The binder, a nanobody, covers a patch of the Bacillota copper chaperone CopZ made up of the first β-strand, neighbouring strands and loops, and one side of a helix. Every structure and binding change here is computed, not measured.

Target: MEKIVIPVEGMSCGHCKNAVEKAVRALPGVTQAEVDLAAKTLTAEFDSNRTSLTKIKAAIEEEGYTPLP

Starting binder: QVQLVESGGGLVQAGGSLRLSCAASGSISSILYTGWYRQAPGKQRELVAAITSDGTTDYADSVKGRFTISRGNAKNTVYLQMNSLSVEDTAVYYCAASYTLVYSSGRPILPYHYWGQGTQVTVSS

Backbone model:
């Protein structure tokens, strides 16, 4: 079980938070996902055997936001 | 882009102290994780200490109680205070930084994106 905190550009509103959290939580193996709009971060917990940092970043990008490298 | 510059290395007697600095420049406002690594001759680079933006720290077992990682008031500088040095601490010390925090088993780890040039620490007996 891994935990990550990713800075994400472009998140400015509650709809952004809900969209990102929903998309990340839908990935297999993700157990927690929370956006902090003030910090502009996503925090996620996940099973590294079922998903990865790369897949989580891709889900954020699919929603139209830019995770930092 | 982030540039990291280490300073404060040098020659020190066993039992002595040394303070390393890592100065970051460039796109640094989103850096969440800074760490110190070291590489002794013939050995692999190993984590020494790490600090997250929320102040969580982690240390290699070999340095616990002797080394302290801290962040400067300006948040563009991270320090490694090294006390009770021994010859086994002789190595090149590297600063590393990442925008992303990664934890495994509650311990921070680094998907490394940026590295400094390194600063030599030599401990004489």
């Amino acid at each position: 079980m891994e935990k990550i905190v990713i800075p994400v550009e472009g998140m400015s509103c509650g709809h952004c938070k809900n969209a990102v959290e929903k998309a990340v939580r839908a990935l297999p193996g993700v157990t927690q996902a929370e956006v902090d709009l003030a910090a502009k971060t996503l925090t996620a917990e996940f099973d590294s055997n079922r998903t990865s940092l790369t897949k989580i970043k891709a889900a954020i990008e699919e929603e139209g936001y830019t995770p930092l490298p | 882009q982030v540039q990291l510059v280490e300073s404060g290395g040098g020659l020190v007697q066993a039992g002595g102290s040394l303070r390393l600095s890592c100065a970051a420049s460039g796109s640094i406002s989103s850096i969440l994780y800074t760490g110190w690594y070291r590489q002794a001759p013939g050995k692999q680079r190993e984590l020494v200490a790490a600090i997250t933006s929320d102040g969580t720290t982690d240390y290699a077992d070999s340095v616990k109680g002797r080394f302290t990682i801290s962040r400067g008031n300006a948040k563009n500088t991270v320090y490694l205070q090294m006390n009770s040095l021994s010859v086994e601490d002789t190595a090149v010390y590297y600063c590393a930084a990442s925008y992303t925090l990664v934890y495994s088993s509650g311990r921070p780890i680094l998907p490394y994106h940026y590295w400094g040039q390194g600063t030599q620490v030599t401990v004489s007996s």

Numbering is sequential along each chain, not by an antibody scheme. Each round mutates the incumbent, the best binder so far.

## Round 1: V102Y

The starting binder has no reliable pose, so the contacts of V102 in CDR3 are unknown. Where does V102Y stand against it? Ahead in predicted binding, and it becomes the incumbent. Y102 rests against target E2, I4, F46 and L53, a largely nonpolar patch that a broad ring probably covers better than valine.

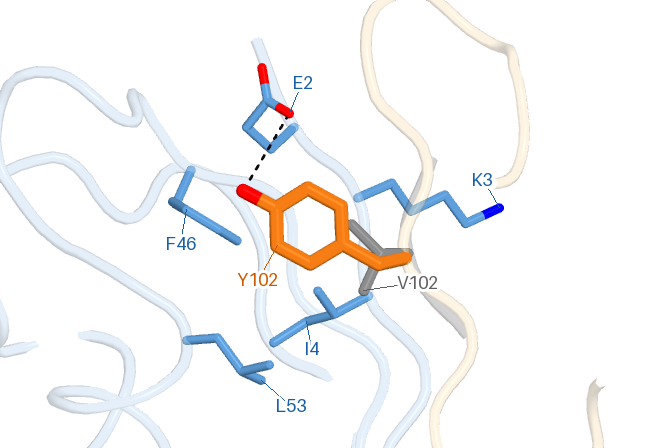
V102Y near target E2, I4, F46 and L53, with the old side chain gray, the new one orange and target residues blue. These views use one predicted model apiece and draw its polar contacts as dashes; some don't hold up in repeat predictions, and the text doesn't count them.

## Round 2: Y112D

Y112 in CDR3 leans on target L53. What verdict would you give Y112D? Favourable: predicted binding goes up, and the mutation stays. D112 forms a salt bridge with target K57, apparently worth more than the packing it replaces.

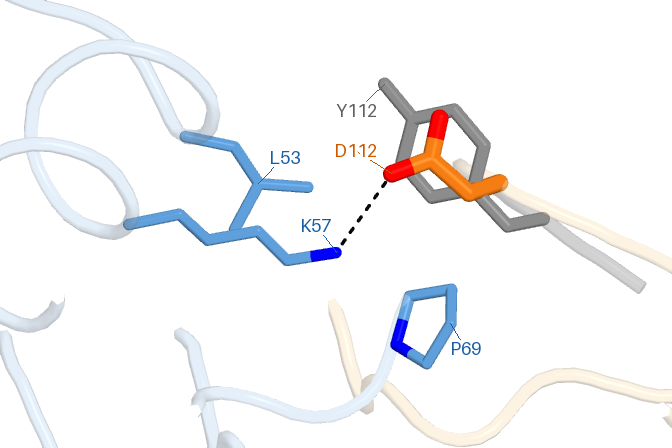
Y112D near target L53, K57 and P69.

## Round 3: S30R+Y99H

S30 in CDR1 touches target P7, while Y99 in CDR3 meets P7, L68 and P69. Is S30R+Y99H a good idea or a bad one? Good: modelled affinity rises, and both are kept. R30 lies along target P7, K40 and L68 and hydrogen-bonds to the backbone of A39 and K40, while H99 retains P7 and L68. Arginine's reach may help, but the two effects cannot be separated.

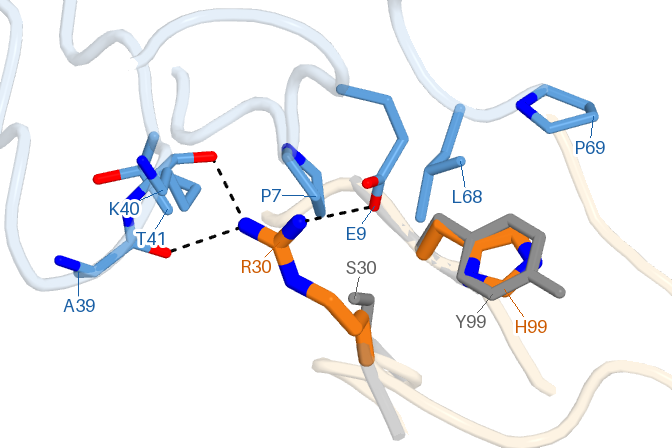
S30R+Y99H near target P7, A39, K40, L68 and P69.

## Round 4: R30G+Y102R

R30 holds those contacts, and Y102 now also hydrogen-bonds to target E2. How does R30G+Y102R affect recognition? Predicted recognition suffers badly, so the incumbent stays. G30 only grazes target P7. R102 gains a salt bridge with E2 and keeps I4, but leaves F46 and L53, and binder S104 loses its hydrogen bond to E2. The new charge pair seemingly cannot repay these losses.

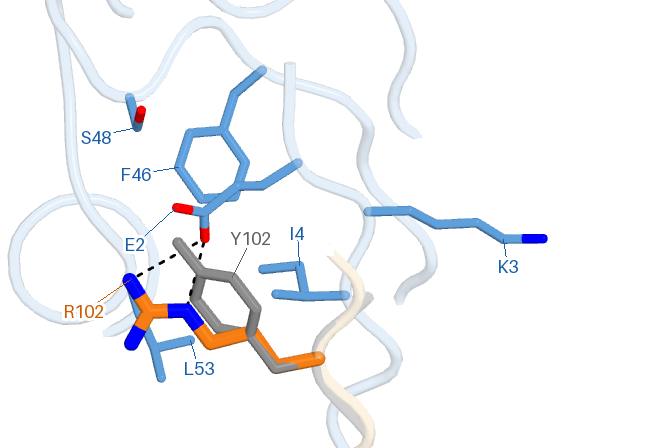
Y102R near target E2, I4, F46 and L53.

## Round 5: Y102Q+Y103D

Y102 covers its nonpolar patch, while Y103 touches target K3 and pairs with its backbone. Does Y102Q+Y103D hold on more tightly? Seemingly not: its predicted grip loosens sharply, and it is dropped. No reliable pose emerges, so lost aromatic packing is only a possible cause.

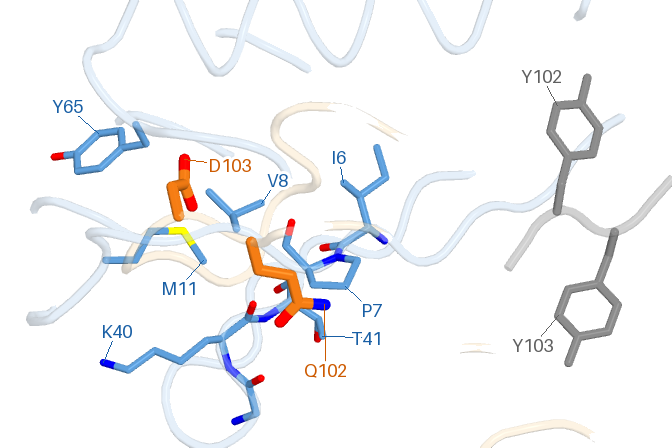
Y102Q+Y103D laid onto the incumbent's pose, with target I6, P7, V8 and K40.

## Round 6: L101F+Y102P

L101 touches target V5 and pairs with its backbone, next to Y102 on its patch. Would you expect L101F+Y102P to help engagement? No, it is predicted to hinder it greatly, and the incumbent stands. The variant cannot be placed with confidence. Proline removes the aromatic ring and may distort the paired strand, though phenylalanine could share the blame.

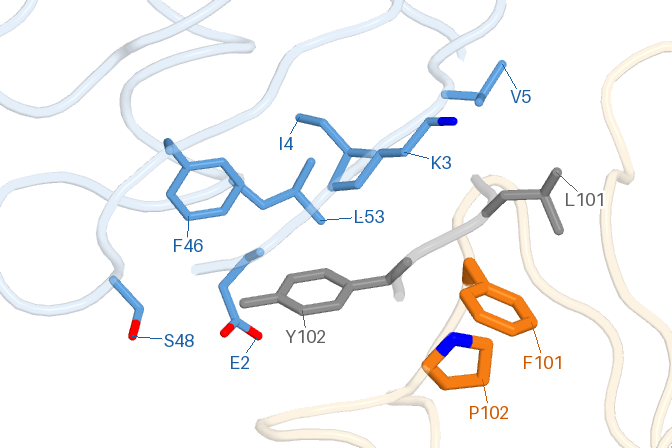
L101F+Y102P laid onto the incumbent's pose, near target I4, V5, F46 and L53.

## Round 7: P111A

P111 in CDR3 only brushes target L53. Where does P111A stand relative to the incumbent? Ahead in computed binding, so it takes over. A111 makes equally little contact with L53, which leaves the gain unexplained.

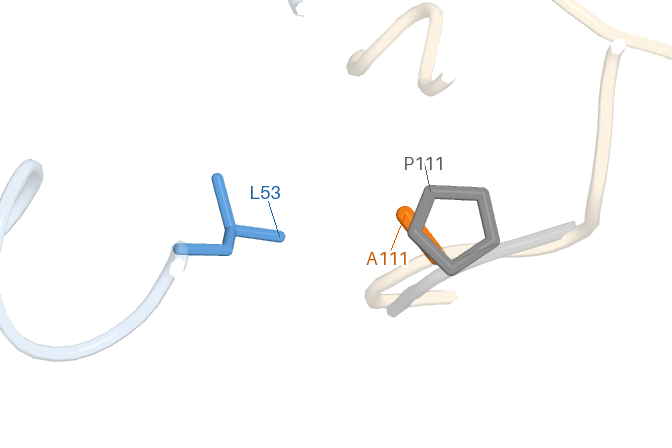
P111A near target L53.

## Round 8: D112Q

D112 pairs its charge with target K57. What is your verdict on D112Q? Neutral: predicted binding is about flat, and D112 stays. Q112 hydrogen-bonds to K57 and touches target P69, which may together offset the lost salt bridge.

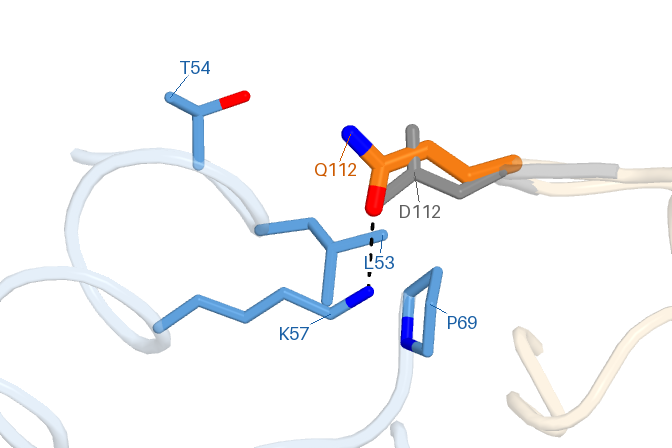
D112Q near target L53, K57 and P69.

## Round 9: R30Y+Y103K

In this incumbent, R30 adds a salt bridge with target E9 to its earlier contacts, and Y103 still pairs with K3. Is R30Y+Y103K a good move or a bad one? Bad: predicted binding drops steeply, and neither is kept. There is no trustworthy pose to inspect, though tyrosine cannot replace arginine's charge.

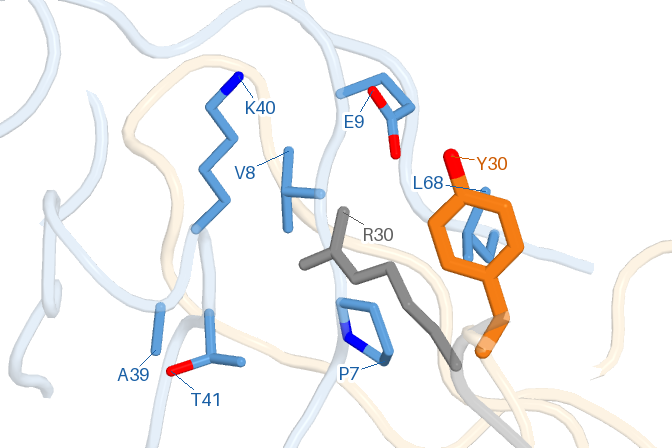
R30Y laid onto the incumbent's pose, near target P7, E9, A39 and K40.

## Round 10: Y103Q

Y103 bonds to target K3 through its backbone. What does Y103Q alone do to recognition? Modelled recognition suffers greatly, and Y103 remains. The variant finds no convincing pose. Glutamine could make the same backbone bond, so the contacts do not explain this; perhaps tyrosine supports the loop's shape.

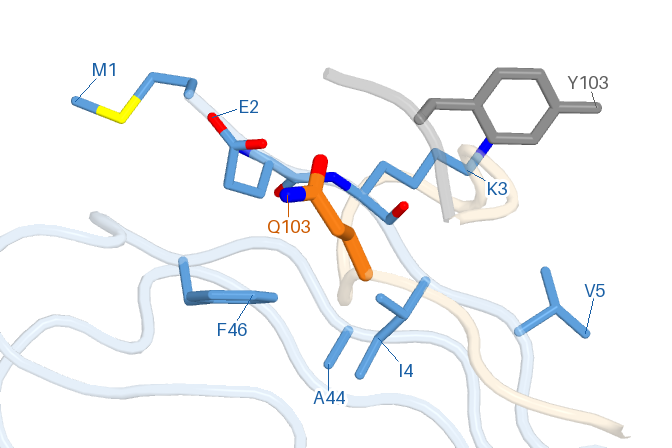
Y103Q laid onto the incumbent's pose, near target E2, K3 and I4.

## Round 11: S104N

S104 hydrogen-bonds to target E2. Does S104N tighten the hold? Seemingly not: the predicted grip stays similar, and S104 is retained. N104 also bonds to E2, suggesting that either small polar side chain serves.

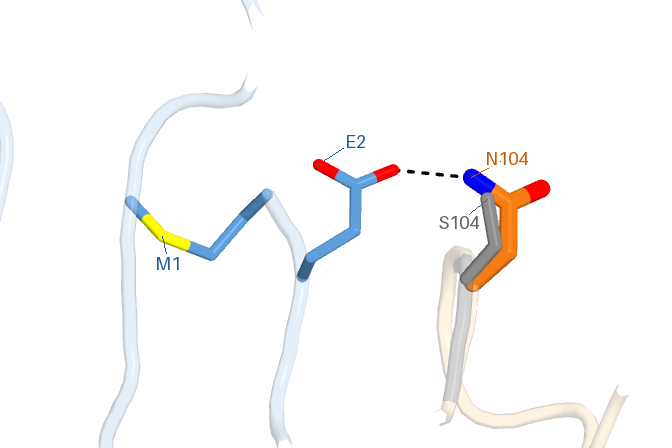
S104N near target M1 and E2.

## Round 12: Y102V+D112Y

Y102 covers target E2, I4, F46 and L53, and D112 pairs with K57. Should Y102V+D112Y help engagement? No, it is expected to hinder it severely, and the incumbent holds. V102 reaches only I4, Y112 trades the salt bridge for contact with target P69, and binder S104 loses its bond to E2. Undoing the first two rounds apparently forfeits their benefits.

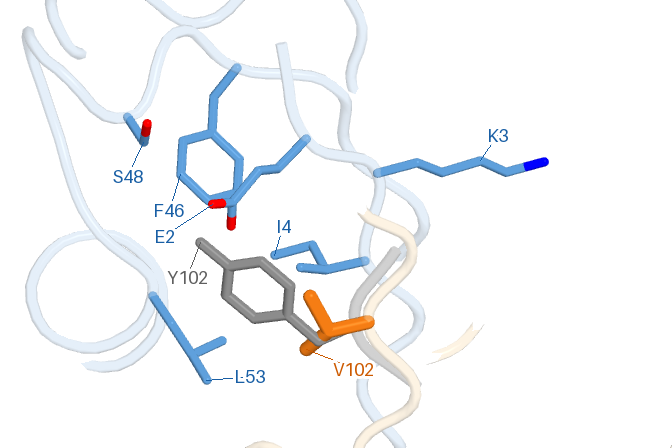
Y102V near target E2, I4, F46 and L53.

## Round 13: L32V

L32 in CDR1 sits against target V5 and P7. Where does L32V place? Far behind the incumbent in predicted binding, so L32 stays. V32 makes no lasting contact with the target, probably because it is too short, although just as nonpolar in character.

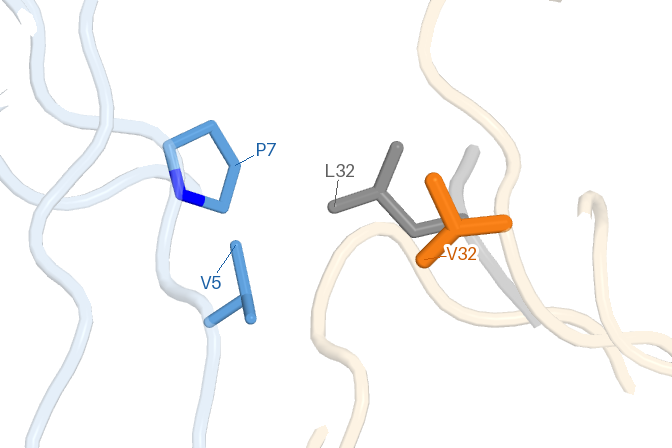
L32V near target V5 and P7.

## Round 14: R30N+Y103H

R30 spans target P7, E9, A39, K40 and L68, while Y103 pairs with K3. How would you judge R30N+Y103H? Unfavourable: computed binding falls a long way, and the pair is discarded. Its pose is uncertain. Asparagine lacks arginine's reach and charge, but round 10 suggests that replacing Y103 could be enough.

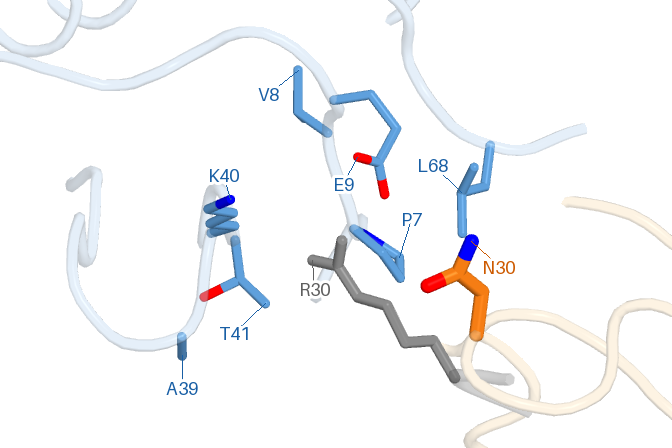
R30N laid onto the incumbent's pose, near target P7, E9, A39 and K40.

## Round 15: R30L+T100R

R30 bonds to target E9, A39 and K40, and T100 in CDR3 touches L53. Is R30L+T100R a good idea? No, modelled binding drops heavily, and the incumbent remains. No dependable pose results. Leucine cannot make arginine's polar bonds, and R100 may crowd the helix; either could be responsible.

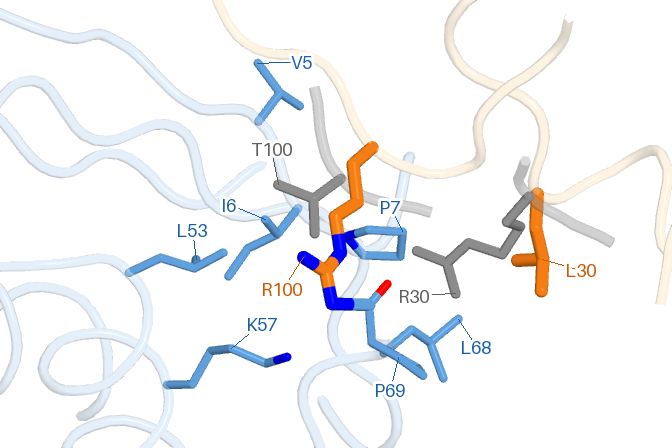
R30L+T100R with target P7, L53, K57 and L68.

## Round 16: L101Y+S105R

L101 lies against target V5 and pairs with it, while S105 just skims M1. What happens to recognition with L101Y+S105R? It is predicted to suffer greatly, and neither mutation is kept. With no clear pose, crowding by the larger side chains is only a guess.

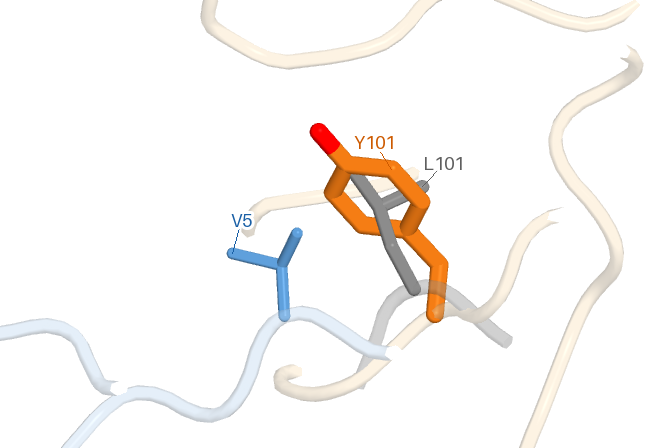
L101Y near target V5.

## What the target wants

The best design carries S30R+Y99H+V102Y+P111A+Y112D. It has a confidently modelled interface and is predicted to bind far better than the start.

Final binder: QVQLVESGGGLVQAGGSLRLSCAASGSISRILYTGWYRQAPGKQRELVAAITSDGTTDYADSVKGRFTISRGNAKNTVYLQMNSLSVEDTAVYYCAASHTLYYSSGRPILADHYWGQGTQVTVSS

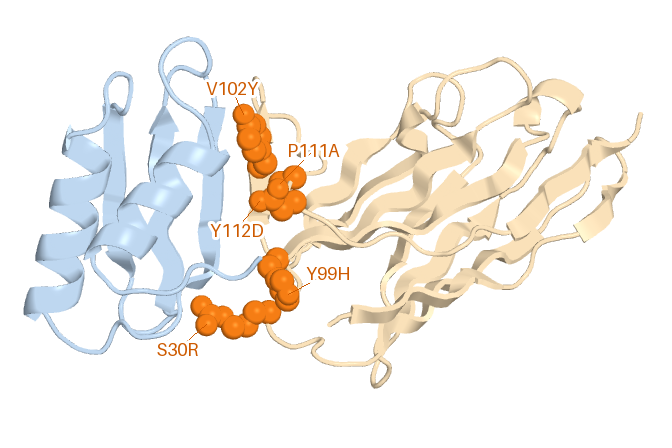
The final complex, with the target pale blue, the binder pale orange and side chains that differ from the start as orange spheres.

The predictions favour a CDR3 that runs alongside the target's first strand, with binder L101 and Y103 pairing with the backbone of V5 and K3. Between them, tyrosine at 102 covers target I4, F46 and L53. Nearby, binder T100 meets L53, and H99 meets P7, L68 and P69. In CDR1, they favour leucine at 32 to reach target V5 and P7, and probably arginine at 30 for E9 and the A39–K40 backbone, although position 30 never changes alone.

The polar contacts in CDR3 look more forgiving: serine or asparagine at 104 suits target E2, and aspartate or glutamine at 112 suits K57. Alanine is preferred to proline at 111, for no evident reason. The predictions argue against shortening L32, replacing Y103 even though it bonds through its backbone, or giving up the ring at 102, since every variant that loses it, always alongside another mutation, fares far worse.